The target was a nitroreductase family deazaflavin-dependent oxidoreductase.

Target sequence: MDRSVADALHRSQVIDLTTTGRRTGEPRRVEIFLHELDGQLFISGMPSPRKRAWLRNVEADPHVVVHLKGGVQADVAALARAVDDPQERRPLIEAAAARWGRTDVDLMMEQSPLIVLAPAG

Starting nanobody sequence: QVQLVESGGGMVQPGGSLRLSCAASGFTFSEYDMSWVRRAPGKGPEWVSDIEWEDGSTYYADSVKGRFTISRDNAKNTLYLQMNSLKPEDTALYYCVKELNFSSEDTSSWGQGTQVTVSS

Backbone model:
């Protein structure tokens, strides 16, 4: 992976994410916020008792594409993994809550989506 | 280009009703789950309701269950929210959202919203 792309990828920023539709097999592209914390890339969202479509897609097929659309524009293949373990979730959920000015951390721990991303080199 | 236009908001007294509409274009509406999300002053976005595209299953936040009904008309590319027994805590800007795929800081894919104000 190009160093300028790697540097640009490791920022908290708005991106597009492409997942594979679990029922259609078709690519599904959505705009979403990519978080970066100490080298870990992750995606979360507001709490909801119902699982997001993009999360269900990731659970069925972990291959995703991150589309950088800021100063550096690139498509980066990655593997996504849903994070269910509370000990792994908490630092990432707290970081997202802090960024978004949210105080409902316990509800986010229970009901926010969370995936971690590993670029596929 | 995806466009979502909310309407039907207004000022009502507690116990009143409103019906929100969302006109959708720029995508195959019938193939996507749709959601209502609201933002009250000083708070982050709060999920209200979902409707699944495939089987029409509906889901509601506990705070609105039994009072709100989500529905869709795929022939008209329109999403609805029937809101009954409105309370002051329902006061918010209401958005329709294509798939629940957003962060609370990113509203670039959202419509303008429609204001619901419930006051005595």
């Amino acid at each position: 992976m190009d160093r300028s792309v790697a540097d640009a990828l490791h920022r908290s920023q708005v991106i597009d994410l492409t997942t594979t539709g679990r029922r259609t097999g078709e690519p599904r592209r959505v705009e979403i916020f990519l978080h970066e914390l100490d080298g870990q890339l992750f995606i979360s969202g507001m709490p909801s008792p119902r699982k997001r479509a993009w999360l269900r897609n990731v659970e069925a097929d972990p291959h995703v594409v991150v589309h950088l659309k800021g100063g550096v524009q690139a498509d980066v293949a990655a593997l996504a993994r849903a994070v269910d373990d509370p000990q792994e979730r908490r630092p990432l959920i707290e970081a997202a809550a802090a960024r978004w000015g949210r105080t409902d951390v316990d509800l986010m721990m229970e009901q926010s989506p969370l995936i971690v991303l590993a670029p596929a080199g | 280009q995806v466009q979502l236009v909310e309407s039907g908001g207004g000022m009502v007294q507690p116990g009143g009703s409103l019906r929100l509409s969302c006109a959708a274009s720029g995508f195959t509406f019938s193939e996507y789950d749709m959601s209502w999300v609201r933002r009250a002053p000083g708070k982050g976005p709060e999920w209200v309701s979902d409707i699944e595209w495939e089987d029409g299953s509906t889901y509601y936040a506990d705070s609105v269950k039994g009072r709100f009904t989500i529905s869709r008309d795929n022939a008209k590319n329109t999403l609805y929210l029937q809101m009954n027994s409105l309370k002051p805590e329902d006061t918010a800007l209401y958005y329709c959202v294509k798939e629940l795929n957003f962060s609370s800081e990113d509203t670039s894919s959202w419509g303008q919203g429609t204001q619901v104000t419930v006051s005595s």

All structures and binding outcomes here were computed, and none was measured.

## Mutant 1

The binder's asparagine 101 went to isoleucine and serine 108 to lysine, both in CDR3. The predicted interface was likely about as good as the starting design's, and neither swap was kept. Asn101 had packed against target Val30 and Trp54 and hydrogen-bonded to Trp54, whereas Ile101 only grazed target Met46 and Arg52. Lys108 gained a backbone hydrogen bond to target Glu31, which may have offset the loss.

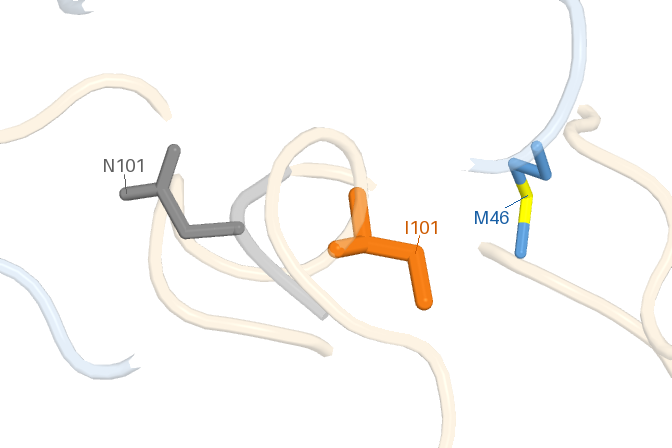
Asparagine 101 to isoleucine near target Met46, with the old binder laid onto the new pose, the old side chain gray, the new orange and the target blue. Here and below, any dashes link polar atoms that lie close in one sampled model; some don't hold up in repeat predictions, and the text doesn't count them.

## Mutant 2

The binder's tyrosine 59 went to tryptophan in CDR2, with phenylalanine 102 to tyrosine and serine 104 to proline in CDR3. Predicted binding improved, making this the best design so far. Phe102 had only brushed target Glu31, but Tyr102 packed against it and formed a hydrogen bond, plausibly through the added hydroxyl. Trp59 still lay against target Arg50, and Pro104 had no steady contact. No swap could be credited alone.

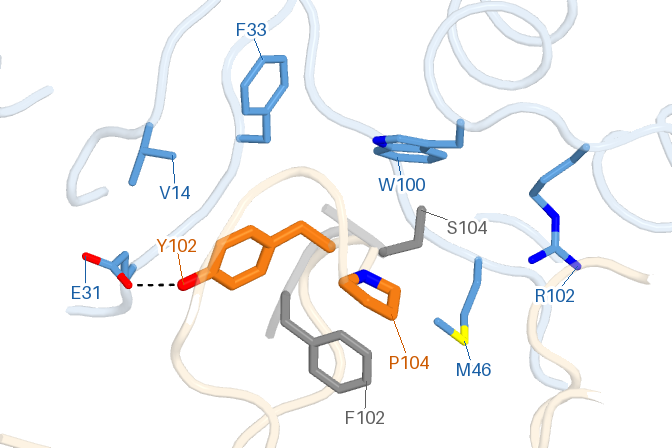
Phenylalanine 102 to tyrosine and serine 104 to proline, near target Glu31, Met46 and Trp100.

## Mutant 3

The binder's aspartate 33 went to serine in CDR1, with leucine 100 to proline and aspartate 106 to glutamate in CDR3. The modelled mutant underperformed the best design so far. Ser33 lost the salt bridge to target Arg50. Pro100 gave up leucine's packing against target Met46 and Arg52 and its backbone hydrogen bond to Arg52. Glu106 reached target Ile32 and the Phe33 backbone, apparently too little to compensate.

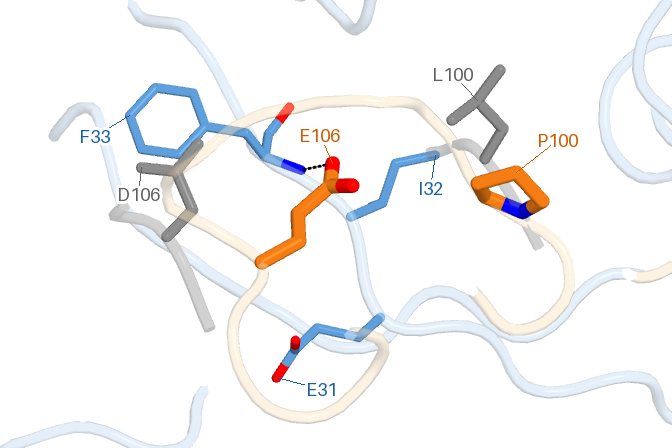
Aspartate 106 to glutamate and leucine 100 to proline, with target Ile32 and Phe33 and the old binder laid onto the new pose.

## Mutant 4

In the binder's CDR3, leucine 100 went to serine, asparagine 101 to lysine and serine 103 to leucine. Relative to the best design so far, this was predicted to be a far poorer binder. The pose shifted, with Lys101 pairing with target Glu31 and Leu103 resting on target Val14 and Phe33. These gains apparently could not replace Leu100's hold on target Met46 and Arg52 and Asn101's hydrogen bond to target Trp54.

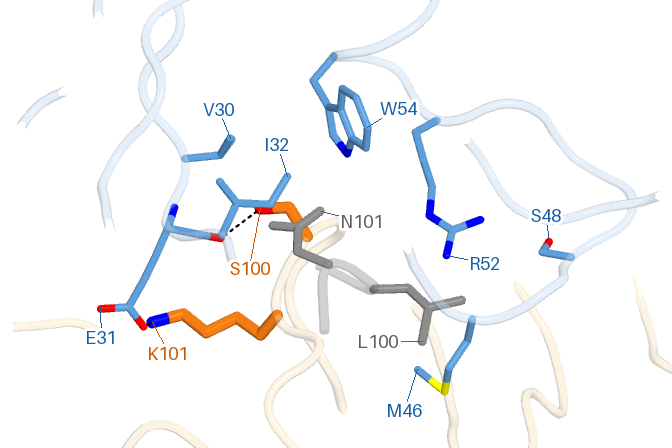
Leucine 100 to serine and asparagine 101 to lysine, near target Glu31, Met46, Arg52 and Trp54.

## Mutant 5

The binder's glutamate 52 went to aspartate in CDR2 and serine 103 to proline in CDR3. The computed interface was likely better than that of the best design so far, and both swaps were carried forward. Glu52 had formed a salt bridge with target Arg50, while the shorter Asp52 bridged both Arg50 and Arg56. Pro103 lost serine's contact with target Trp100, though it may have stiffened the loop.

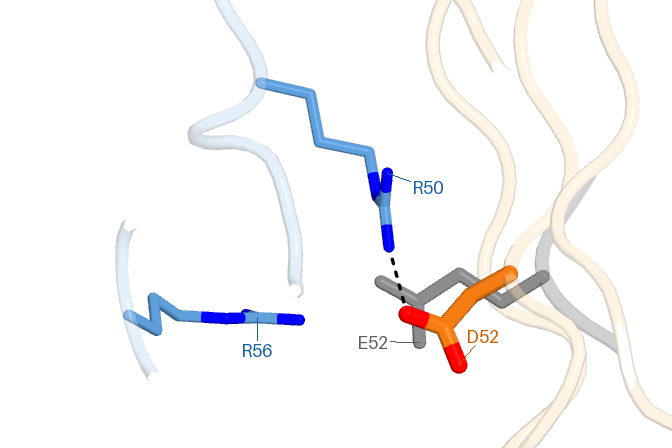
Glutamate 52 to aspartate, with target Arg50 and Arg56.

## Mutant 6

The binder's glutamate 31 went to aspartate in CDR1, with serine 57 to asparagine and tryptophan 59 to tyrosine in CDR2. Predicted binding worsened. The swapped residues' contacts did not explain why: position 31 kept its backbone hydrogen bond to target Arg28, 57 still had no steady partner, and 59 stayed against target Arg50. Elsewhere, binder Asn101 lost a hydrogen bond to the backbone of target Glu31.

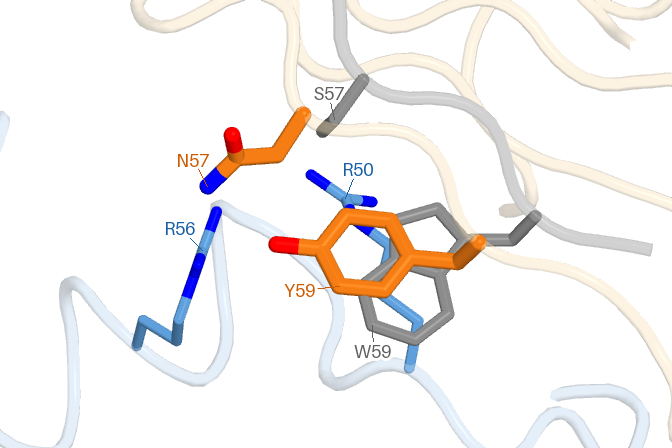
Tryptophan 59 to tyrosine and serine 57 to asparagine, with target Arg50 and Arg56.

## Mutant 7

The binder's glutamate 31 went to aspartate, aspartate 52 to glycine and, in CDR3, glutamate 99 to arginine. In prediction, the mutant fell far short of the best design so far. No reliable pose emerged, so only the old contacts offered clues. Glycine removed an acid that had paired with target Arg50 and Arg56, and Arg99 reversed a charge beside target Val30. Both probably suited this arginine-rich surface poorly.

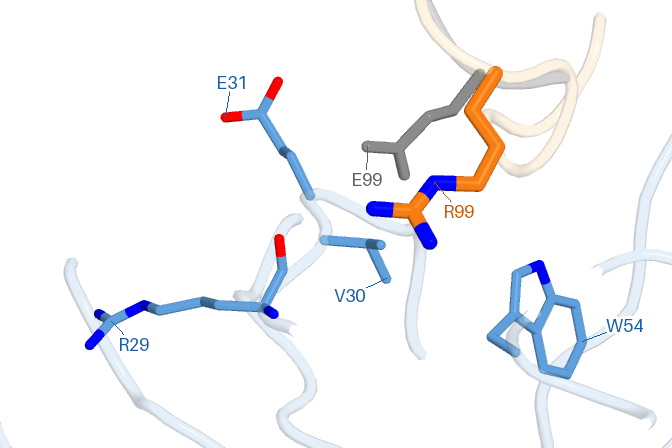
Glutamate 99 to arginine, laid onto the earlier design's pose near target Arg29, Val30 and Glu31.

## Mutant 8

The binder's glutamate 54 went to threonine in CDR2, with tyrosine 102 to leucine and glutamate 105 to phenylalanine in CDR3. The swaps made a poorer predicted binder than the best design so far. Thr54 lost glutamate's contact with target Arg23. Leu102 gained packing against target Val14, Glu31 and Ile32, as did Phe105 against target Arg99 and Trp100. Removing two acids may have outweighed that added hydrophobic contact.

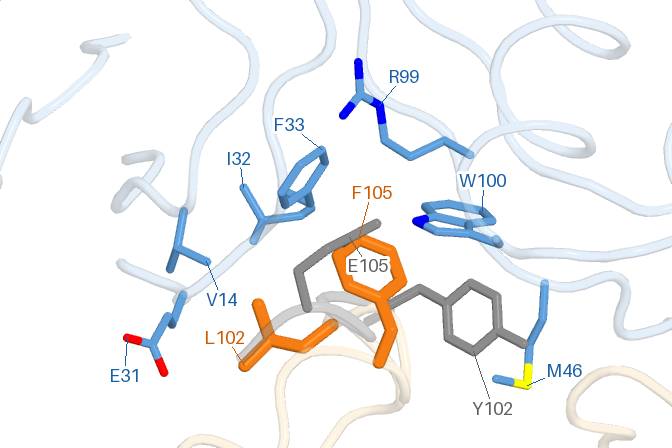
Tyrosine 102 to leucine and glutamate 105 to phenylalanine, near target Val14, Ile32, Arg99 and Trp100.

## Mutant 9

The binder's tryptophan 59 went to tyrosine, leucine 100 to valine and tyrosine 102 to phenylalanine. The modelled interface was likely worse than that of the best design so far. The shorter Val100 kept its backbone hydrogen bond to target Arg52 but no longer packed against that residue, a possible cause. Tyr59 stayed on target Arg50, and Phe102 gained packing against target Glu31, Ile32 and Phe33.

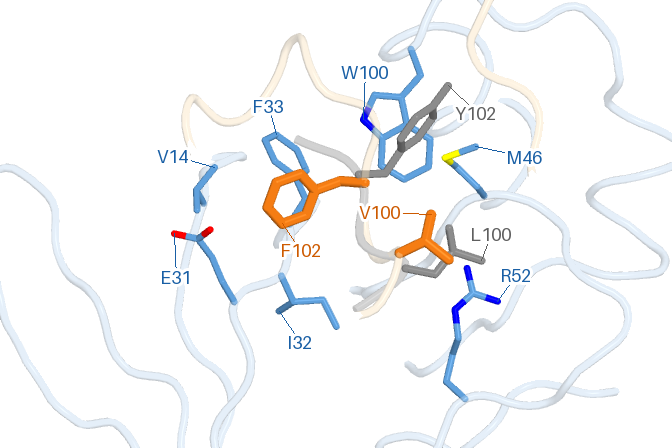
Tyrosine 102 to phenylalanine and leucine 100 to valine, near target Glu31, Phe33, Met46 and Arg52.

## Mutant 10

In the binder's CDR1, tyrosine 32 went to arginine and aspartate 33 to tyrosine. Computed binding worsened. Tyr33 lay against target Arg50 but could not reproduce aspartate's salt bridge. Arg32 lost tyrosine's light contact with target Arg28 and Arg29, perhaps through repulsion. As in mutant 3, the result suggested that binder position 33 needed its negative charge.

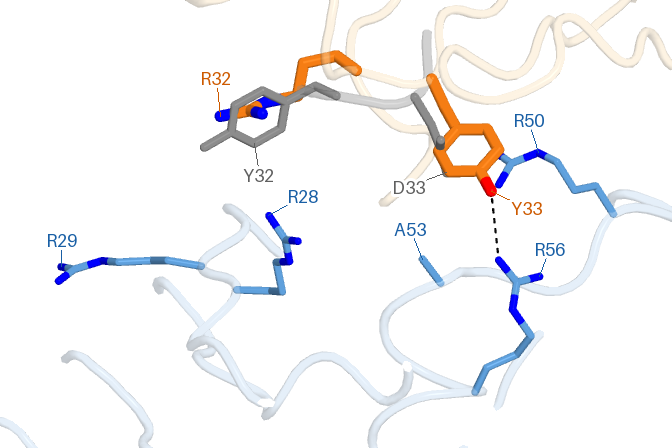
Aspartate 33 to tyrosine and tyrosine 32 to arginine, near target Arg28, Arg29 and Arg50.

## Mutant 11

The binder's glutamate 54 went to aspartate, glutamate 99 to serine and glutamate 105 to tyrosine. The mutant was predicted to underperform the best design so far by a wide margin. Asp54 lost contact with target Arg23, perhaps for lack of reach. Ser99 traded packing against target Val30 for a hydrogen bond to the target's Glu31 backbone, and Tyr105 settled on target Trp100. Binder Lys98 even gained a salt bridge to target Glu31, so the contacts did not account for the size of the drop.

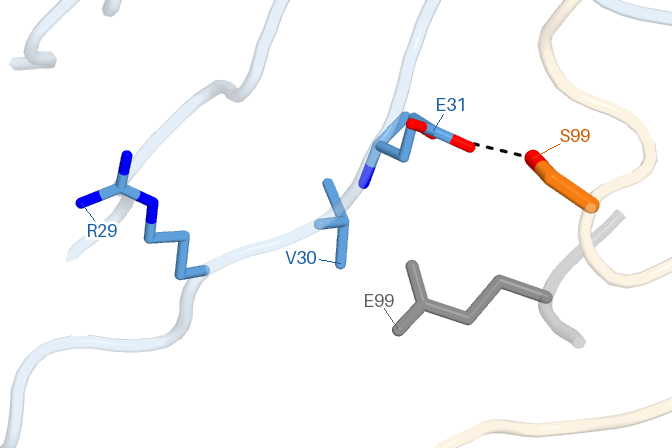
Glutamate 99 to serine, with target Arg29, Val30 and Glu31.

## Mutant 12

The binder's aspartate 50 went to asparagine and aspartate 52 to serine in CDR2, with leucine 100 to tyrosine in CDR3. Compared with the best design so far, this was expected to be a poorer binder. Neutral Asn50 and Ser52 only skimmed target Arg50, and Asp52's salt bridges disappeared. Tyr100 kept target Met46 and the backbone hydrogen bond but, like valine, lost the packing against target Arg52.

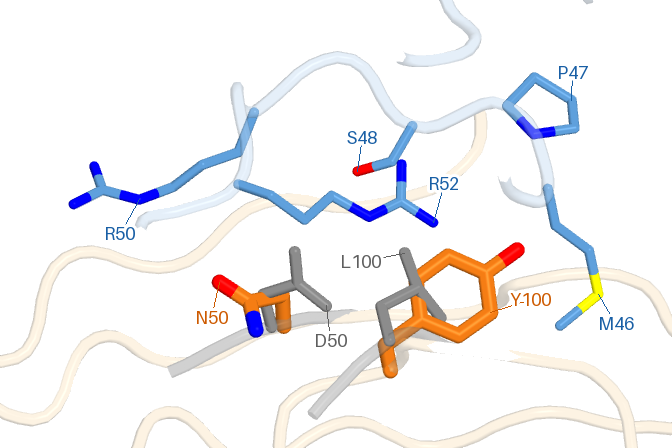
Leucine 100 to tyrosine and aspartate 50 to asparagine, near target Met46, Arg50 and Arg52.

## Mutant 13

The binder's aspartate 50 went to methionine and, in CDR3, serine 109 to phenylalanine. The predicted interface was likely far worse than that of the best design so far. The mutant could not be placed with confidence. Asp50 had sat against target Arg50 and Ser109 had lightly touched target Glu31, so both swaps may have pushed hydrophobic bulk against charged residues.

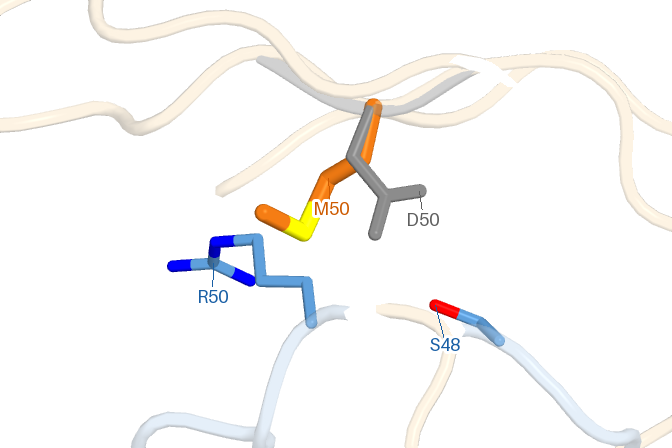
Aspartate 50 to methionine, laid onto the earlier design's pose beside target Ser48 and Arg50.

## Mutant 14

The binder's tryptophan 53 went to tyrosine and serine 57 to asparagine in CDR2, with asparagine 101 to alanine in CDR3. Predicted binding improved greatly, and this became the best design so far. The local contacts explained little. Tyr53 lay on target Arg28 as tryptophan had, Asn57 had no steady partner, and Ala101 gave up asparagine's hydrogen bond to the target's Glu31 backbone and its packing against target Ile32.

Elsewhere, binder Glu54 gained salt bridges to target Arg22 and Arg56, and binder Asp50 a hydrogen bond to target Ser48, although binder Leu100 lost its backbone hydrogen bond. The smaller side chains at 53 and 101 may have let the acidic CDR2 seat better.

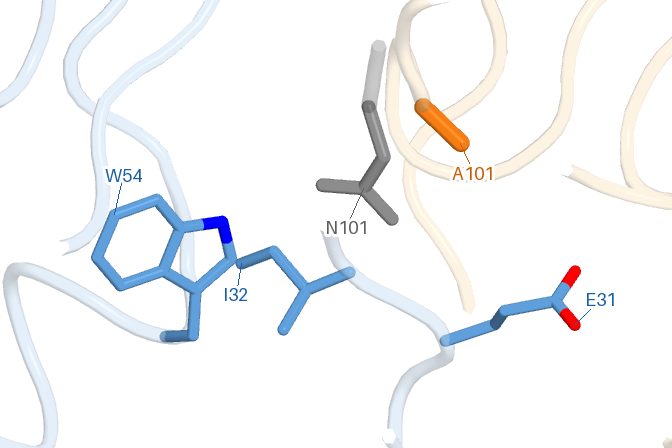
Asparagine 101 to alanine, with target Glu31, Ile32 and Trp54.

## Mutant 15

The binder's glutamate 54 went to arginine and tyrosine 102 to phenylalanine. The modelled mutant performed far worse than the best design so far. Glu54 had formed salt bridges with target Arg22, Arg23 and Arg56, whereas Arg54 brought a like charge close to them and to target Arg50. Phe102 lost tyrosine's packing against target Met46, Trp100 and Arg102, along with its hydrogen bond to Arg102. Both swaps plausibly contributed.

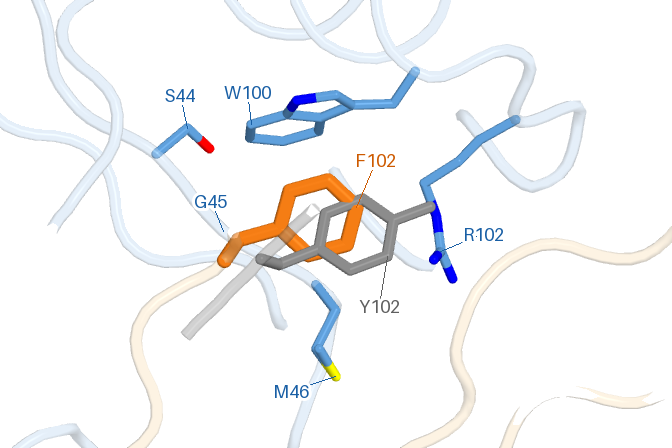
Tyrosine 102 to phenylalanine, near target Met46, Trp100 and Arg102.

## Mutant 16

The binder's tyrosine 53 went to tryptophan, proline 103 to glycine and aspartate 106 to glutamate. Relative to the best design so far, the swaps made a far poorer predicted binder. Pro103 had by now settled against target Phe33 and Trp100, but flexible Gly103 only grazed Trp100. Glu106 kept target Phe33 but lost Val14. Trp53 stayed on target Arg28, yet the bonds from binder Asp50 to target Ser48 and binder Glu54 to target Arg56 vanished, hinting that the larger ring disturbed CDR2.

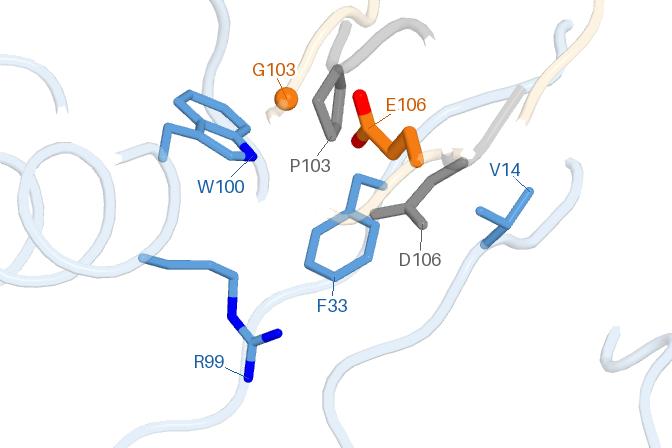
Aspartate 106 to glutamate and proline 103 to glycine, near target Val14, Phe33 and Trp100.

## Final design

Mutant 14, which also carried the swaps of mutants 2 and 5, was the best overall. It had a confidently modelled interface and was predicted to bind far better than the start.

Final sequence: QVQLVESGGGMVQPGGSLRLSCAASGFTFSEYDMSWVRRAPGKGPEWVSDIDYEDGNTWYADSVKGRFTISRDNAKNTLYLQMNSLKPEDTALYYCVKELAYPPEDTSSWGQGTQVTVSS

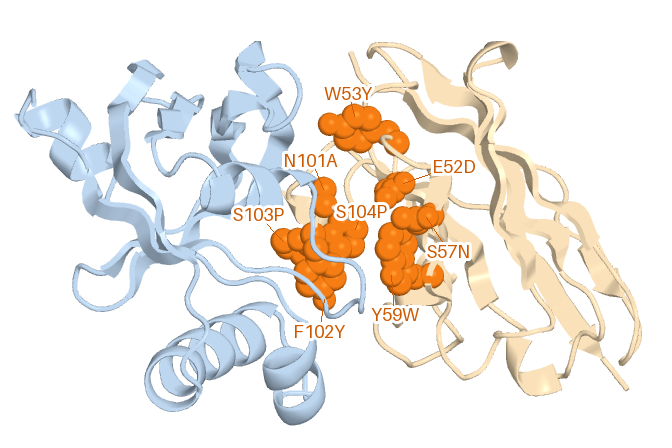
The whole final complex, with the target pale blue, the binder pale orange and side chains that differ from the start as orange spheres.

## What the predictions favored

Because the swaps came in groups, preferences at single positions remained inferences. Above all, the predictions favored binder acids facing the target's arginines: Asp33 and Asp50 at target Arg50, Asp55 at target Arg23, and the longer Glu54 among target Arg22, Arg23 and Arg56. Binder Asp52 was retained too, though its salt bridges were absent from the final model.

Around these charges, they favored binder Tyr53 on target Arg28 and binder Trp59 on target Pro49 and Arg50, with the unchanged framework Val37 and Trp47 covering target Met46, Ser48 and Pro49. In CDR3, they favored Glu99 at target Val30, aliphatic Leu100 against target Met46 and Arg52, a small Ala101, hydrogen-bonding Tyr102 at target Arg102, rigid Pro103 against target Phe33 and Trp100, and short Asp106 by target Val14. The small, polar Ser108 and Ser109 hydrogen-bonded to target Glu31.

The predictions disfavored neutralizing or reversing the binder's interface acids, replacing its Leu100, and buying extra hydrophobic contact at the cost of negative charge.